Target, the co-chaperonin GroES from Leptospira borgpetersenii serovar Hardjo-bovis: MASIKPLGDRVLVEPRQEAEEKIGSIFVPDTAKEKPQEGKVVEIGSGKYEDGKLVPLEVKVGDTVLYGKYSGTEIKSEGKEYLIIRESDILAVVKK

Starting antibody Fv, numbered sequentially along each chain: VH: QVQLQQSGAELMKPGASVKISCKATGYTITNHLLAWVKQRPGHGLEWIGEIYPGEGEINYNEKFKGKATFTADTSSNTAYMQLSSLTSEDSAVYYCAREILASPALGYWGQGTTLTVSS VL: DIQMTQTTSSLSASLGDRVTISCRASQDVDNELNWYQQKPDGTVKLLIYYADKLYSGVPSRFSGSGSGTDYSLTISNLEQEDIATYFCQQIYSYPYTFGGGTKLEIK

Computed backbone of the complex, before any changes:
């Protein structure tokens, strides 16, 4: 069980396993340069300060997101693999 | 926990073929690349190639094209490497290894399979 | 093919020492350089990826540095369990070649 809280505009993501639901009908933007990966947002940072104001993240805990393969920094916790990525590395949030 | 369990040691005659297995537990093999690496005494480590079982993409080191053939069986979560037309040059320890999330760097390694090809 | 050269094939050091293992690429590999540890029993572990990123679970006494063609692995406060052979690998272009290895022994 992960007990990691990302700082700032960072997001903790657990990559989806193949045996789970697939990204069958999700639009991938033409600007995606890497093969997209799907993952679940486990934790989020408080946001990023810009000009003294807190700008909160658009992603929420529990969201399914698409991100570029090999993004971010890998963290292992209790045998499970997670990524810490910046919100800017997230390509899309999968609705529903 | 991600684990890669390889098949046991093989003693083979020249000219034969052998198939080495790499069974994955703790993840689904279609989600990550798996590489094969050769280690001969005195020759260090050699990258044989890699397979992306989910997409079916295979990249061989040109040196091993025609020697090594990669396959994967998703129902058993197992990858395979077949080595054909064996010679004494093929005597080595062979590893399978999986990429980490953040890089194609090889973070999970099988225990190795020793192949001996004797004249 | 990119040739990876570890000119020191064997290295002896004392417990608590700081050691540096070098790796040179025949061309710029843009920090796409990994370090691996192989124990005498054959067990292989990733230590460093992308030249200087410490892999999760690896002790902080390991660090990587370098750029371009010249890279180094540094082990501070050497411990008995660090007896192993250390390999660099480039993943800049196929085939992904390894260095010849540097065997570390404790005096």
């Amino acid at each position: 069980m992960a007990s990691i809280k990302p700082l700032g505009d960072r997001v903790l993501v657990e990559p989806r396993q193949e045996a789970e639901e697939k990204i069958g009908s999700i639009f991938v933007p033409d600007t995606a340069k890497e093969k997209p990966q799907e993952g679940k947002v486990v934790e989020i940072g408080s946001g990023k300060y810009e000009d003294g104001k807190l700008v909160p993240l658009e992603v929420k805990v529990g969201d399914t997101v698409l991100y570029g393969k090999y993004s971010g920094t890998e963290i292992k916790s209790e045998g499970k693999e997670y990524l810490i990525i910046r919100e800017s590395d997230i390509l899309a949030v999968v609705k529903k | 926990q991600v684990q890669l369990q390889q098949s046991g040691a093989e003693l083979m005659k020249p000219g034969a073929s052998v198939k080495i297995s790499c069974k994955a537990t703790g993840y689904t093999i279609t989600n990550h690349l798996l590489a094969w690496v050769k280690q001969r005494p005195g020759h260090g480590l050699e990258w044989i190639g890699e397979i992306y079982p989910g997409e079916g993409e295979i990249n061989y080191n040109e040196k091993f094209k025609g020697k090594a053939t990669f396959t994967a069986d998703t129902s058993s979560n197992t990858a395979y490497m077949q080595l054909s037309s064996l010679t004494s040059e093929d005597s080595a320890v062979y590893y399978c290894a999986r990429e980490i999330l953040a890089s194609p760097a090889l973070g999970y390694w099988g225990q190795g399979t020793t192949l001996t090809v004797s004249s | 093919d990119i040739q990876m050269t570890q000119t020191t094939s064997s290295l002896s050091a004392s417990l608590g020492d700081r050691v540096t293992i070098s790796c040179r690429a025949s061309q710029d590999v843009d920090n796409e350089l990994n370090w691996y540890q192989q124990k005498p029993d054959g067990t292989v572990k990733l230590l460093i990826y992308y030249a200087d990123k410490l892999y999760s679970g690896v002790p902080s006494r390991f660090s990587g540095s370098g750029s371009g063609t010249d890279y180094s692995l540094t082990i501070s406060n050497l411990e008995q369990e660090d007896i192993a052979t250390y390999f660099c690998q480039q993943i800049y272009s196929y085939p992904y070649t390894f260095g010849g290895g540097t065997k570390l022994e404790i005096k």

All structures and binding effects described here are predicted by computation, and none has been measured.

## Variant 1

With heavy-chain p.Ala102Val and light-chain p.Tyr49Arg, the design ranks higher than the start and becomes the template. In CDR-H3, Ala102 rests against target Glu74 and hydrogen-bonds to it through the backbone. The larger valine gives up that bond but also covers target Thr73, which may improve the fit along this strand. Framework Arg49 makes no lasting contact, where tyrosine grazed the same two residues. In CDR-H1, Thr28 gains a hydrogen bond to the target's Gln17 backbone while Asn31 loses its bonds to that loop. Neither edit can be credited alone.

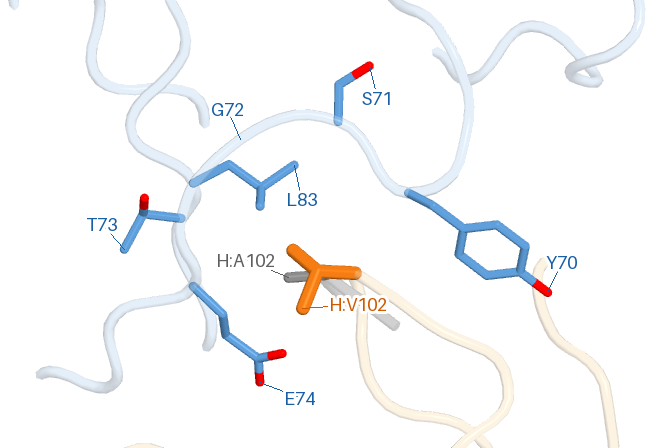
Heavy-chain p.Ala102Val beside target Thr73 and Glu74, with the old side chain gray, the new one orange and target residues blue. Only one of the repeated predictions is pictured each time, with dashes for its possible hydrogen bonds; the text follows the consensus of the predictions, so the two can differ.

## Variant 2

Heavy-chain p.His32Gln and p.Ser103Trp with light-chain p.Ser56Asn give a poorer predicted binder than the template. Gln32 in CDR-H1 and Trp103 in CDR-H3 only brush the target, like the residues they replace, while Asn56 in CDR-L2 hydrogen-bonds to the backbone of target Glu74. The likelier cost is indirect: heavy-chain Glu99 loses its salt bridge to target Lys69 and its packing on Tyr70.

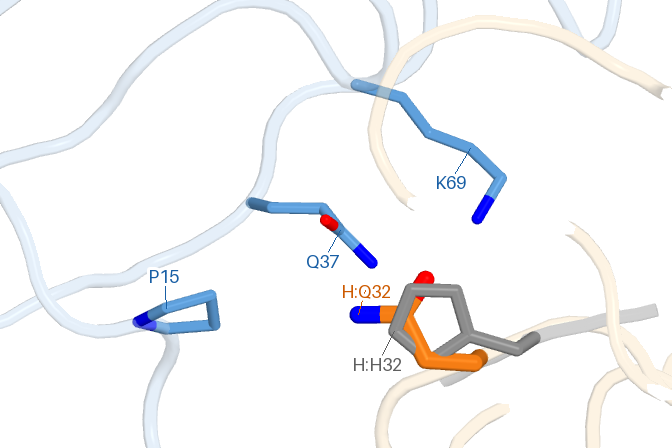
Heavy-chain p.His32Gln with target Pro15, Gln37 and Lys69.

## Variant 3

The pairing of heavy-chain p.Leu101Ile and light-chain p.Ser56Lys ranks far lower, and no reliable binding pose emerges. In the template, CDR-H3 Leu101 nestles among target Pro15, Glu74, Glu81 and Leu83, with a backbone hydrogen bond to Glu74. Isoleucine branches closer to the backbone and may fit this spot badly. Lys56 also brings a positive charge near target Lys76, so either edit could be responsible.

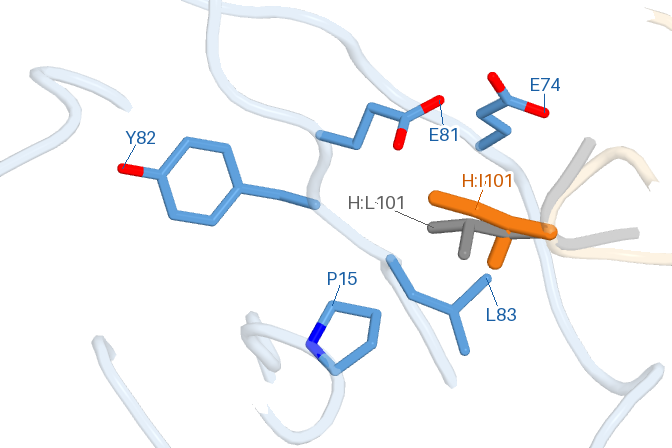
Heavy-chain p.Leu101Ile with target Pro15, Glu74, Glu81, Tyr82 and Leu83.

## Variant 4

Together, heavy-chain p.Asn31Phe and p.Leu101Tyr are predicted to be harmful. Phe31 lies against target Arg16, Gln17 and Glu18, a loop the template's asparagine only skims. Tyr101 keeps the leucine's contacts and adds a hydrogen bond to target Gln17. However, heavy-chain Arg98 loses its salt bridge to target Glu81, suggesting that the added bulk disturbs the neighboring charge pair.

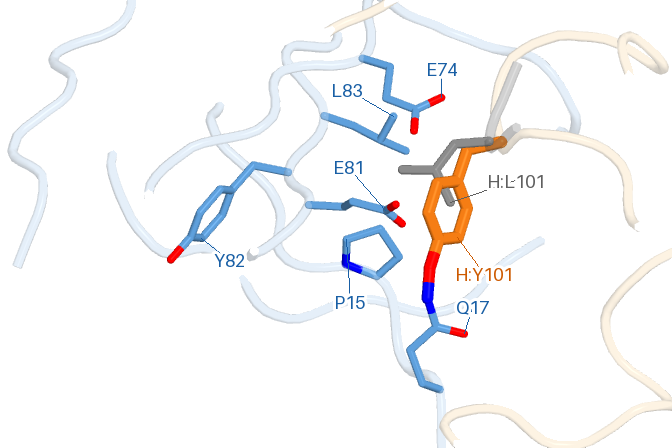
Heavy-chain p.Leu101Tyr with target Pro15, Gln17, Glu74, Glu81 and Leu83.

## Variant 5

Combining heavy-chain p.Leu101Tyr with p.Tyr108Gln makes a much poorer predicted binder, whose placement on the target is uncertain. The template's CDR-H3 Tyr108 packs against target Lys76 and Glu81 and hydrogen-bonds to the latter. Glutamine lacks that broad ring. Since Tyr101 still allows a pose in variant 4, losing Tyr108 plausibly adds to the damage.

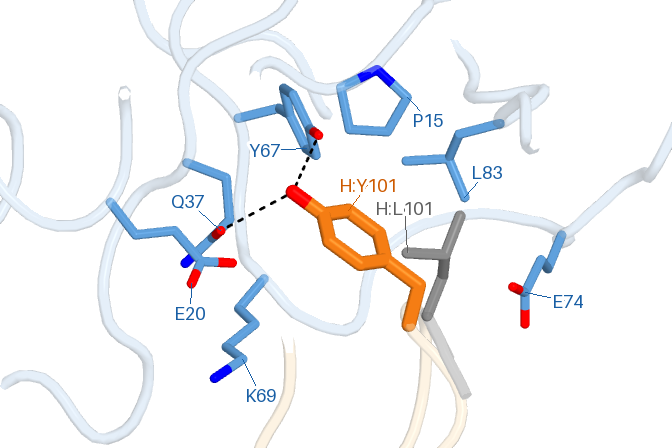
Heavy-chain p.Leu101Tyr with target residues including Pro15, Gln37, Glu74 and Leu83.

## Variant 6

Heavy-chain p.Tyr52Ile plus p.Glu99Val ranks far below the template, without a dependable pose. CDR-H2 Tyr52 has only glancing contact with target Lys35 and Tyr70. CDR-H3 Glu99, by contrast, forms a salt bridge with target Lys69 and both packs against and hydrogen-bonds to Tyr70. Valine can supply neither polar interaction, making it the stronger suspect.

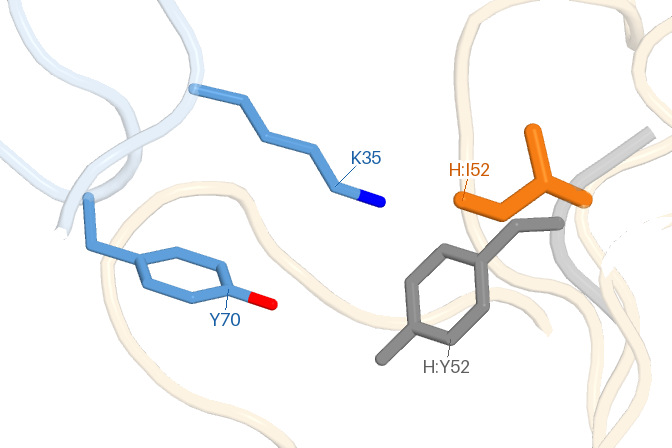
Heavy-chain p.Tyr52Ile near target Lys35 and Tyr70, with the variant laid onto the template's pose.

## Variant 7

The variant carrying heavy-chain p.Tyr108Phe and light-chain p.Ser56Arg ranks lower. Phe108 still leans on target Glu81, but has no hydroxyl to bond with it and no longer packs on Lys76. Arg56 gains a salt bridge to target Glu74 while sitting close to the like-charged Lys76, and light-chain Tyr55 shifts its packing from Lys76 to Glu74. The new charge pair apparently does not repay these losses.

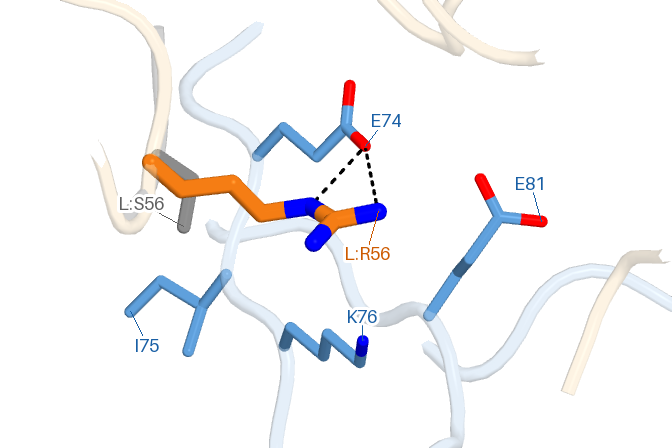
Light-chain p.Ser56Arg with target Glu74, Ile75, Lys76 and Glu81.

## Variant 8

Heavy-chain p.Ser103Ile and light-chain p.Tyr55Trp are predicted to be very harmful together, leaving the binding arrangement unresolved. Ser103 merely grazes target Tyr70, whereas CDR-L2 Tyr55 packs on and hydrogen-bonds to target Lys76. Tryptophan removes the hydroxyl and enlarges the ring, which may spoil that fit, though isoleucine could also distort CDR-H3.

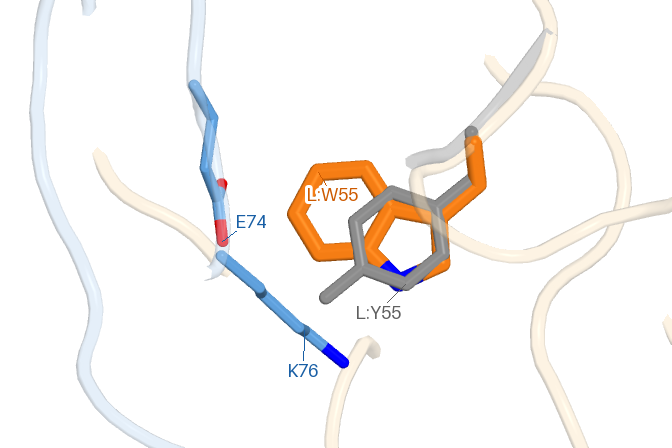
Light-chain p.Tyr55Trp near target Glu74 and Lys76, with the variant laid onto the template's pose.

## Variant 9

With heavy-chain p.Glu99Leu and p.Tyr108Lys, the design ranks far lower and cannot be placed with confidence. Leucine removes the acid that pairs with target Lys69 and bonds to Tyr70. Lysine could in principle pair with target Glu81, but it replaces the ring lying against Lys76 with a like charge. The effects of these two losses cannot be separated.

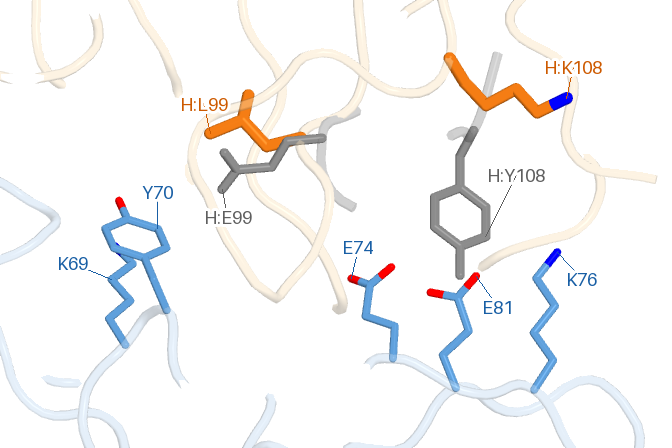
Heavy-chain p.Glu99Leu and p.Tyr108Lys with target Lys69, Tyr70, Glu74, Lys76 and Glu81.

## Variant 10

Heavy-chain p.Tyr52Lys with light-chain p.Tyr96Arg yields a better predicted binder, which becomes the template. Where Tyr52 hardly engaged the target, Lys52 forms a salt bridge with its loop residue Glu34. In exchange, heavy-chain Glu55 loses its bridge to target Lys35 and sits near the like-charged Glu34. CDR-L3 position 96 has no persistent target contact before or after, so Lys52 is the more obvious explanation, although it is not tested alone.

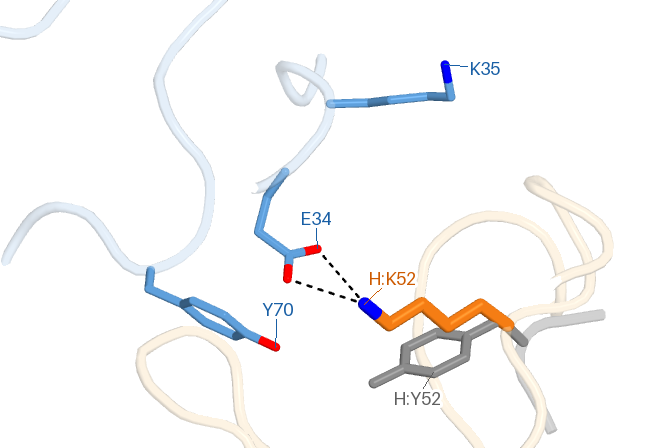
Heavy-chain p.Tyr52Lys with target Glu34, Lys35 and Tyr70.

## Variant 11

Heavy-chain p.Lys52Asp and p.Tyr108Gln, joined by light-chain p.Ser56Glu, rank far below the new template. Asp52 forfeits the bridge to target Glu34, and Gln108 lets go of target Lys76 and Glu81. Glu56 does form a salt bridge with Lys76, but the pose shifts and heavy-chain Thr28 loses its hydrogen bonds to target Gln17. One new charge pair seems too little to offset all this.

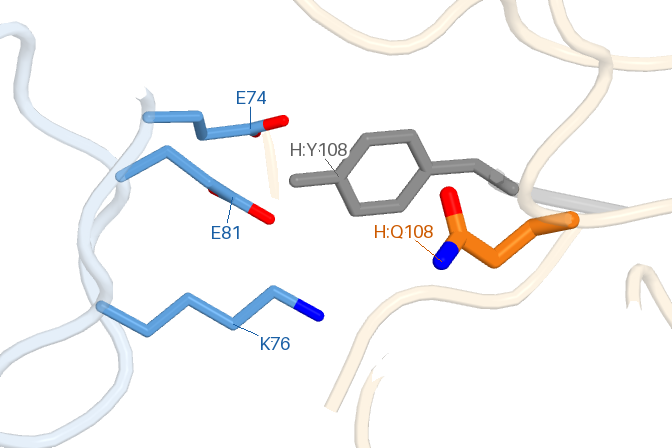
Heavy-chain p.Tyr108Gln with target Glu74, Lys76 and Glu81.

## Variant 12

The heavy-chain edits p.Thr28Ser, p.Leu101Val and p.Val102Ala produce a poorer predicted binder. Ser28 keeps the backbone-to-backbone bond with target Gln17 and the packing on Glu18 and Ala19, but drops threonine's other hydrogen bonds. Val101 still meets target Pro15, Glu81 and Leu83, yet loses both packing and backbone bonding to Glu74, which Ala102 continues to touch. The shorter reach at 101 is a plausible cause.

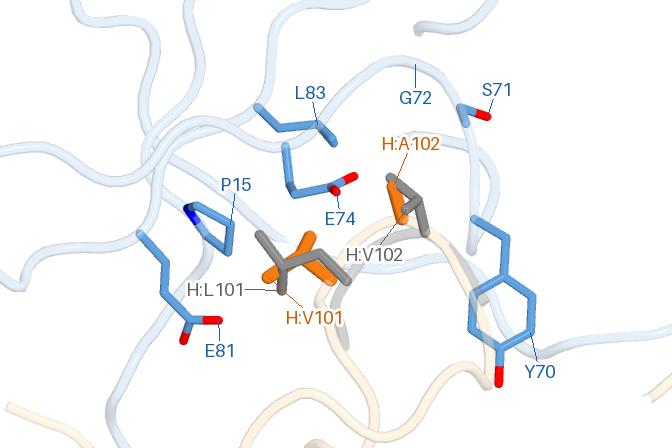
Heavy-chain p.Leu101Val and p.Val102Ala with target residues including Pro15, Glu74, Glu81 and Leu83.

## Variant 13

Heavy-chain p.Val102Ser and p.Ser103Gly are predicted to be harmful as a pair. Ser102 exchanges valine's packing on target Glu74 for side-chain and backbone hydrogen bonds, while Gly103 stays at the fringe of target Tyr70. Exposed hydrogen bonds compete with water and may be worth less than the packing, and glycine may also loosen CDR-H3.

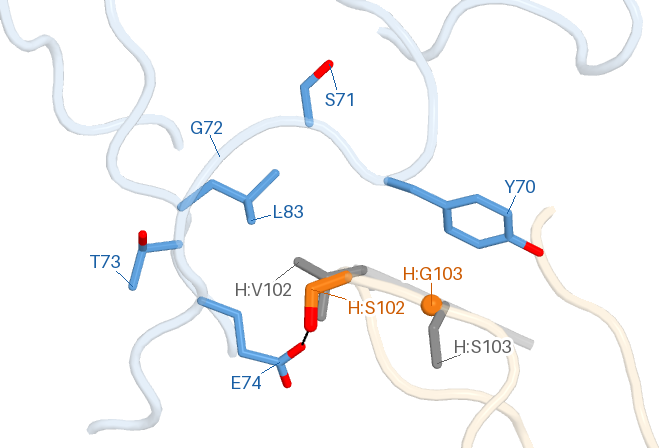
Heavy-chain p.Val102Ser and p.Ser103Gly along target Tyr70 to Glu74, with Leu83.

## Variant 14

Heavy-chain p.Ile100Leu alongside light-chain p.Tyr55Trp ranks far lower, with no trustworthy pose. CDR-H3 Ile100 has only marginal contact with target Tyr70 and Glu74, while Tyr55 holds target Lys76 by packing and a hydrogen bond. Trp55 is shared with variant 8, which fares similarly, so suspicion falls on it despite the accompanying edits.

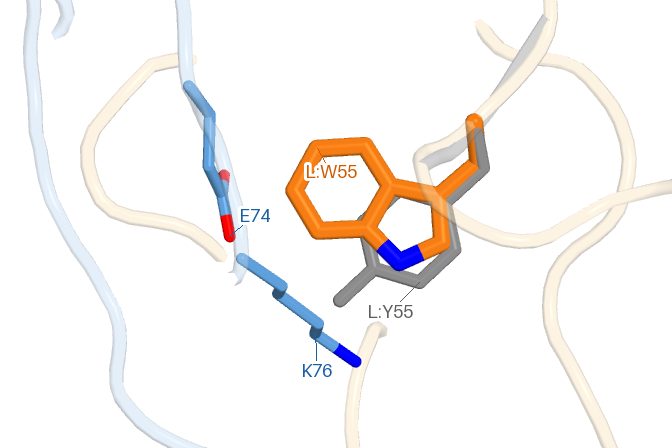
Light-chain p.Tyr55Trp beside target Glu74 and Lys76, with the variant superimposed on the template's pose.

## Variant 15

Heavy-chain p.Thr28Ser and p.Pro53Ala with light-chain p.Arg49Tyr rank higher, and all three pass into the template. Ser28 again keeps the backbone pairing with target Gln17 and the packing on Glu18 and Ala19 while shedding threonine's other bonds. Heavy-chain Asn31 gains a hydrogen bond to the target's Glu18 backbone. Neither CDR-H2 position 53 nor light-chain position 49 steadily touches the target before or after, so contacts explain little of the gain. Ser28 and the Asn31 bond also appear in variant 12, which points to the CDR-H3 edits as the problem there.

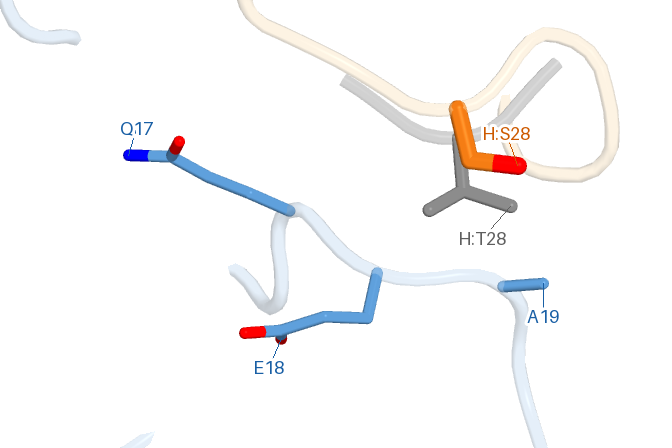
Heavy-chain p.Thr28Ser with target Gln17, Glu18 and Ala19.

## Variant 16

Heavy-chain p.Leu101Tyr with light-chain p.Ser56Phe is a poorer predicted binder than the template. Tyr101 retains leucine's packing and hydrogen-bonds to target Gln17, but loses the backbone bond to Glu74. Phe56 settles on target Lys76, which serine only brushed, while heavy-chain Tyr108 loses its packing there. As in variant 4, the bridge from heavy-chain Arg98 to target Glu81 disappears, suggesting a recurring cost of tyrosine at 101.

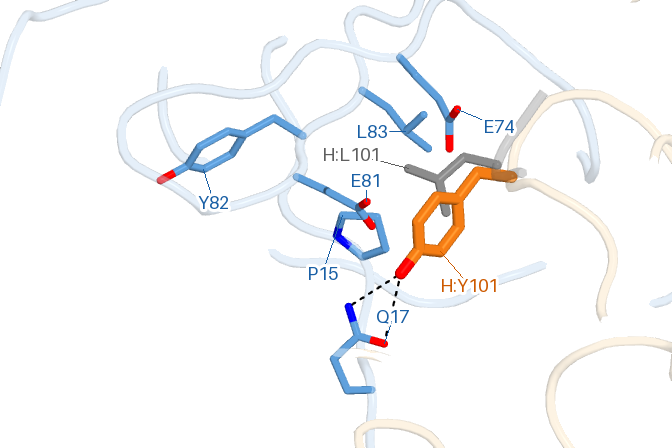
Heavy-chain p.Leu101Tyr among target Pro15, Gln17, Glu74, Glu81, Tyr82 and Leu83.

## What the predictions favor

Variant 15 is the best design overall, ranking far above the start with a confidently modelled interface. It carries heavy-chain p.Thr28Ser, p.Tyr52Lys, p.Pro53Ala and p.Ala102Val, and light-chain p.Tyr96Arg, with light-chain position 49 back at tyrosine.

Final sequence: VH: QVQLQQSGAELMKPGASVKISCKATGYSITNHLLAWVKQRPGHGLEWIGEIKAGEGEINYNEKFKGKATFTADTSSNTAYMQLSSLTSEDSAVYYCAREILVSPALGYWGQGTTLTVSS VL: DIQMTQTTSSLSASLGDRVTISCRASQDVDNELNWYQQKPDGTVKLLIYYADKLYSGVPSRFSGSGSGTDYSLTISNLEQEDIATYFCQQIYSYPRTFGGGTKLEIK

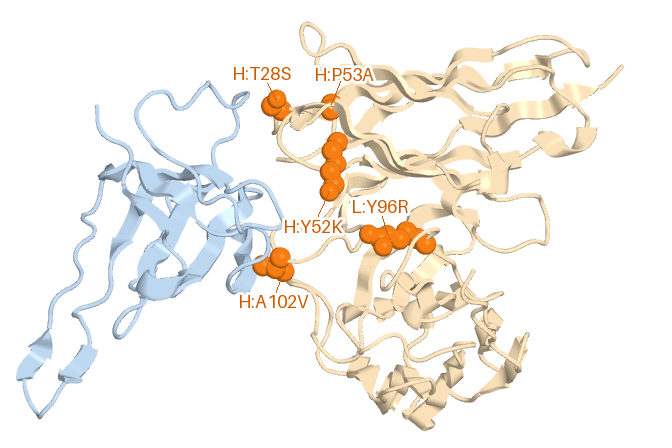
The final complex, with the target pale blue, the binder pale orange and side chains that differ from the start shown as orange spheres.

The predictions favor an interface centered on CDR-H3. Heavy-chain 101 suits leucine, which fits among target Pro15, Glu74, Glu81 and Leu83, and 102 suits a compact hydrophobic side chain such as valine over Thr73 and Glu74. Heavy-chain Pro104 rests on target Tyr70. Around this core, the target is best matched by heavy-chain charges: an acid at 99 for Lys69 and Tyr70, arginine at 98 for Glu81, and lysine at 52 for Glu34. Tyrosines at heavy-chain 108 and light-chain 55 supply both rings and hydrogen bonds around target Lys76, Glu81 and Glu74, while small polar residues at heavy-chain 28 and 31 engage the backbone of the target's Arg16 to Ala19 loop.

The predictions disfavor β-branched residues or tyrosine at heavy-chain 101, hydrophobic residues at 99, replacement of Tyr108, and tryptophan at light-chain 55. No variant that replaces light-chain Ser56 ranks higher, even when it gains a salt bridge. These cautions all come from combined edits, but they agree that an added contact is seldom predicted to pay when an established one is lost around CDR-H3.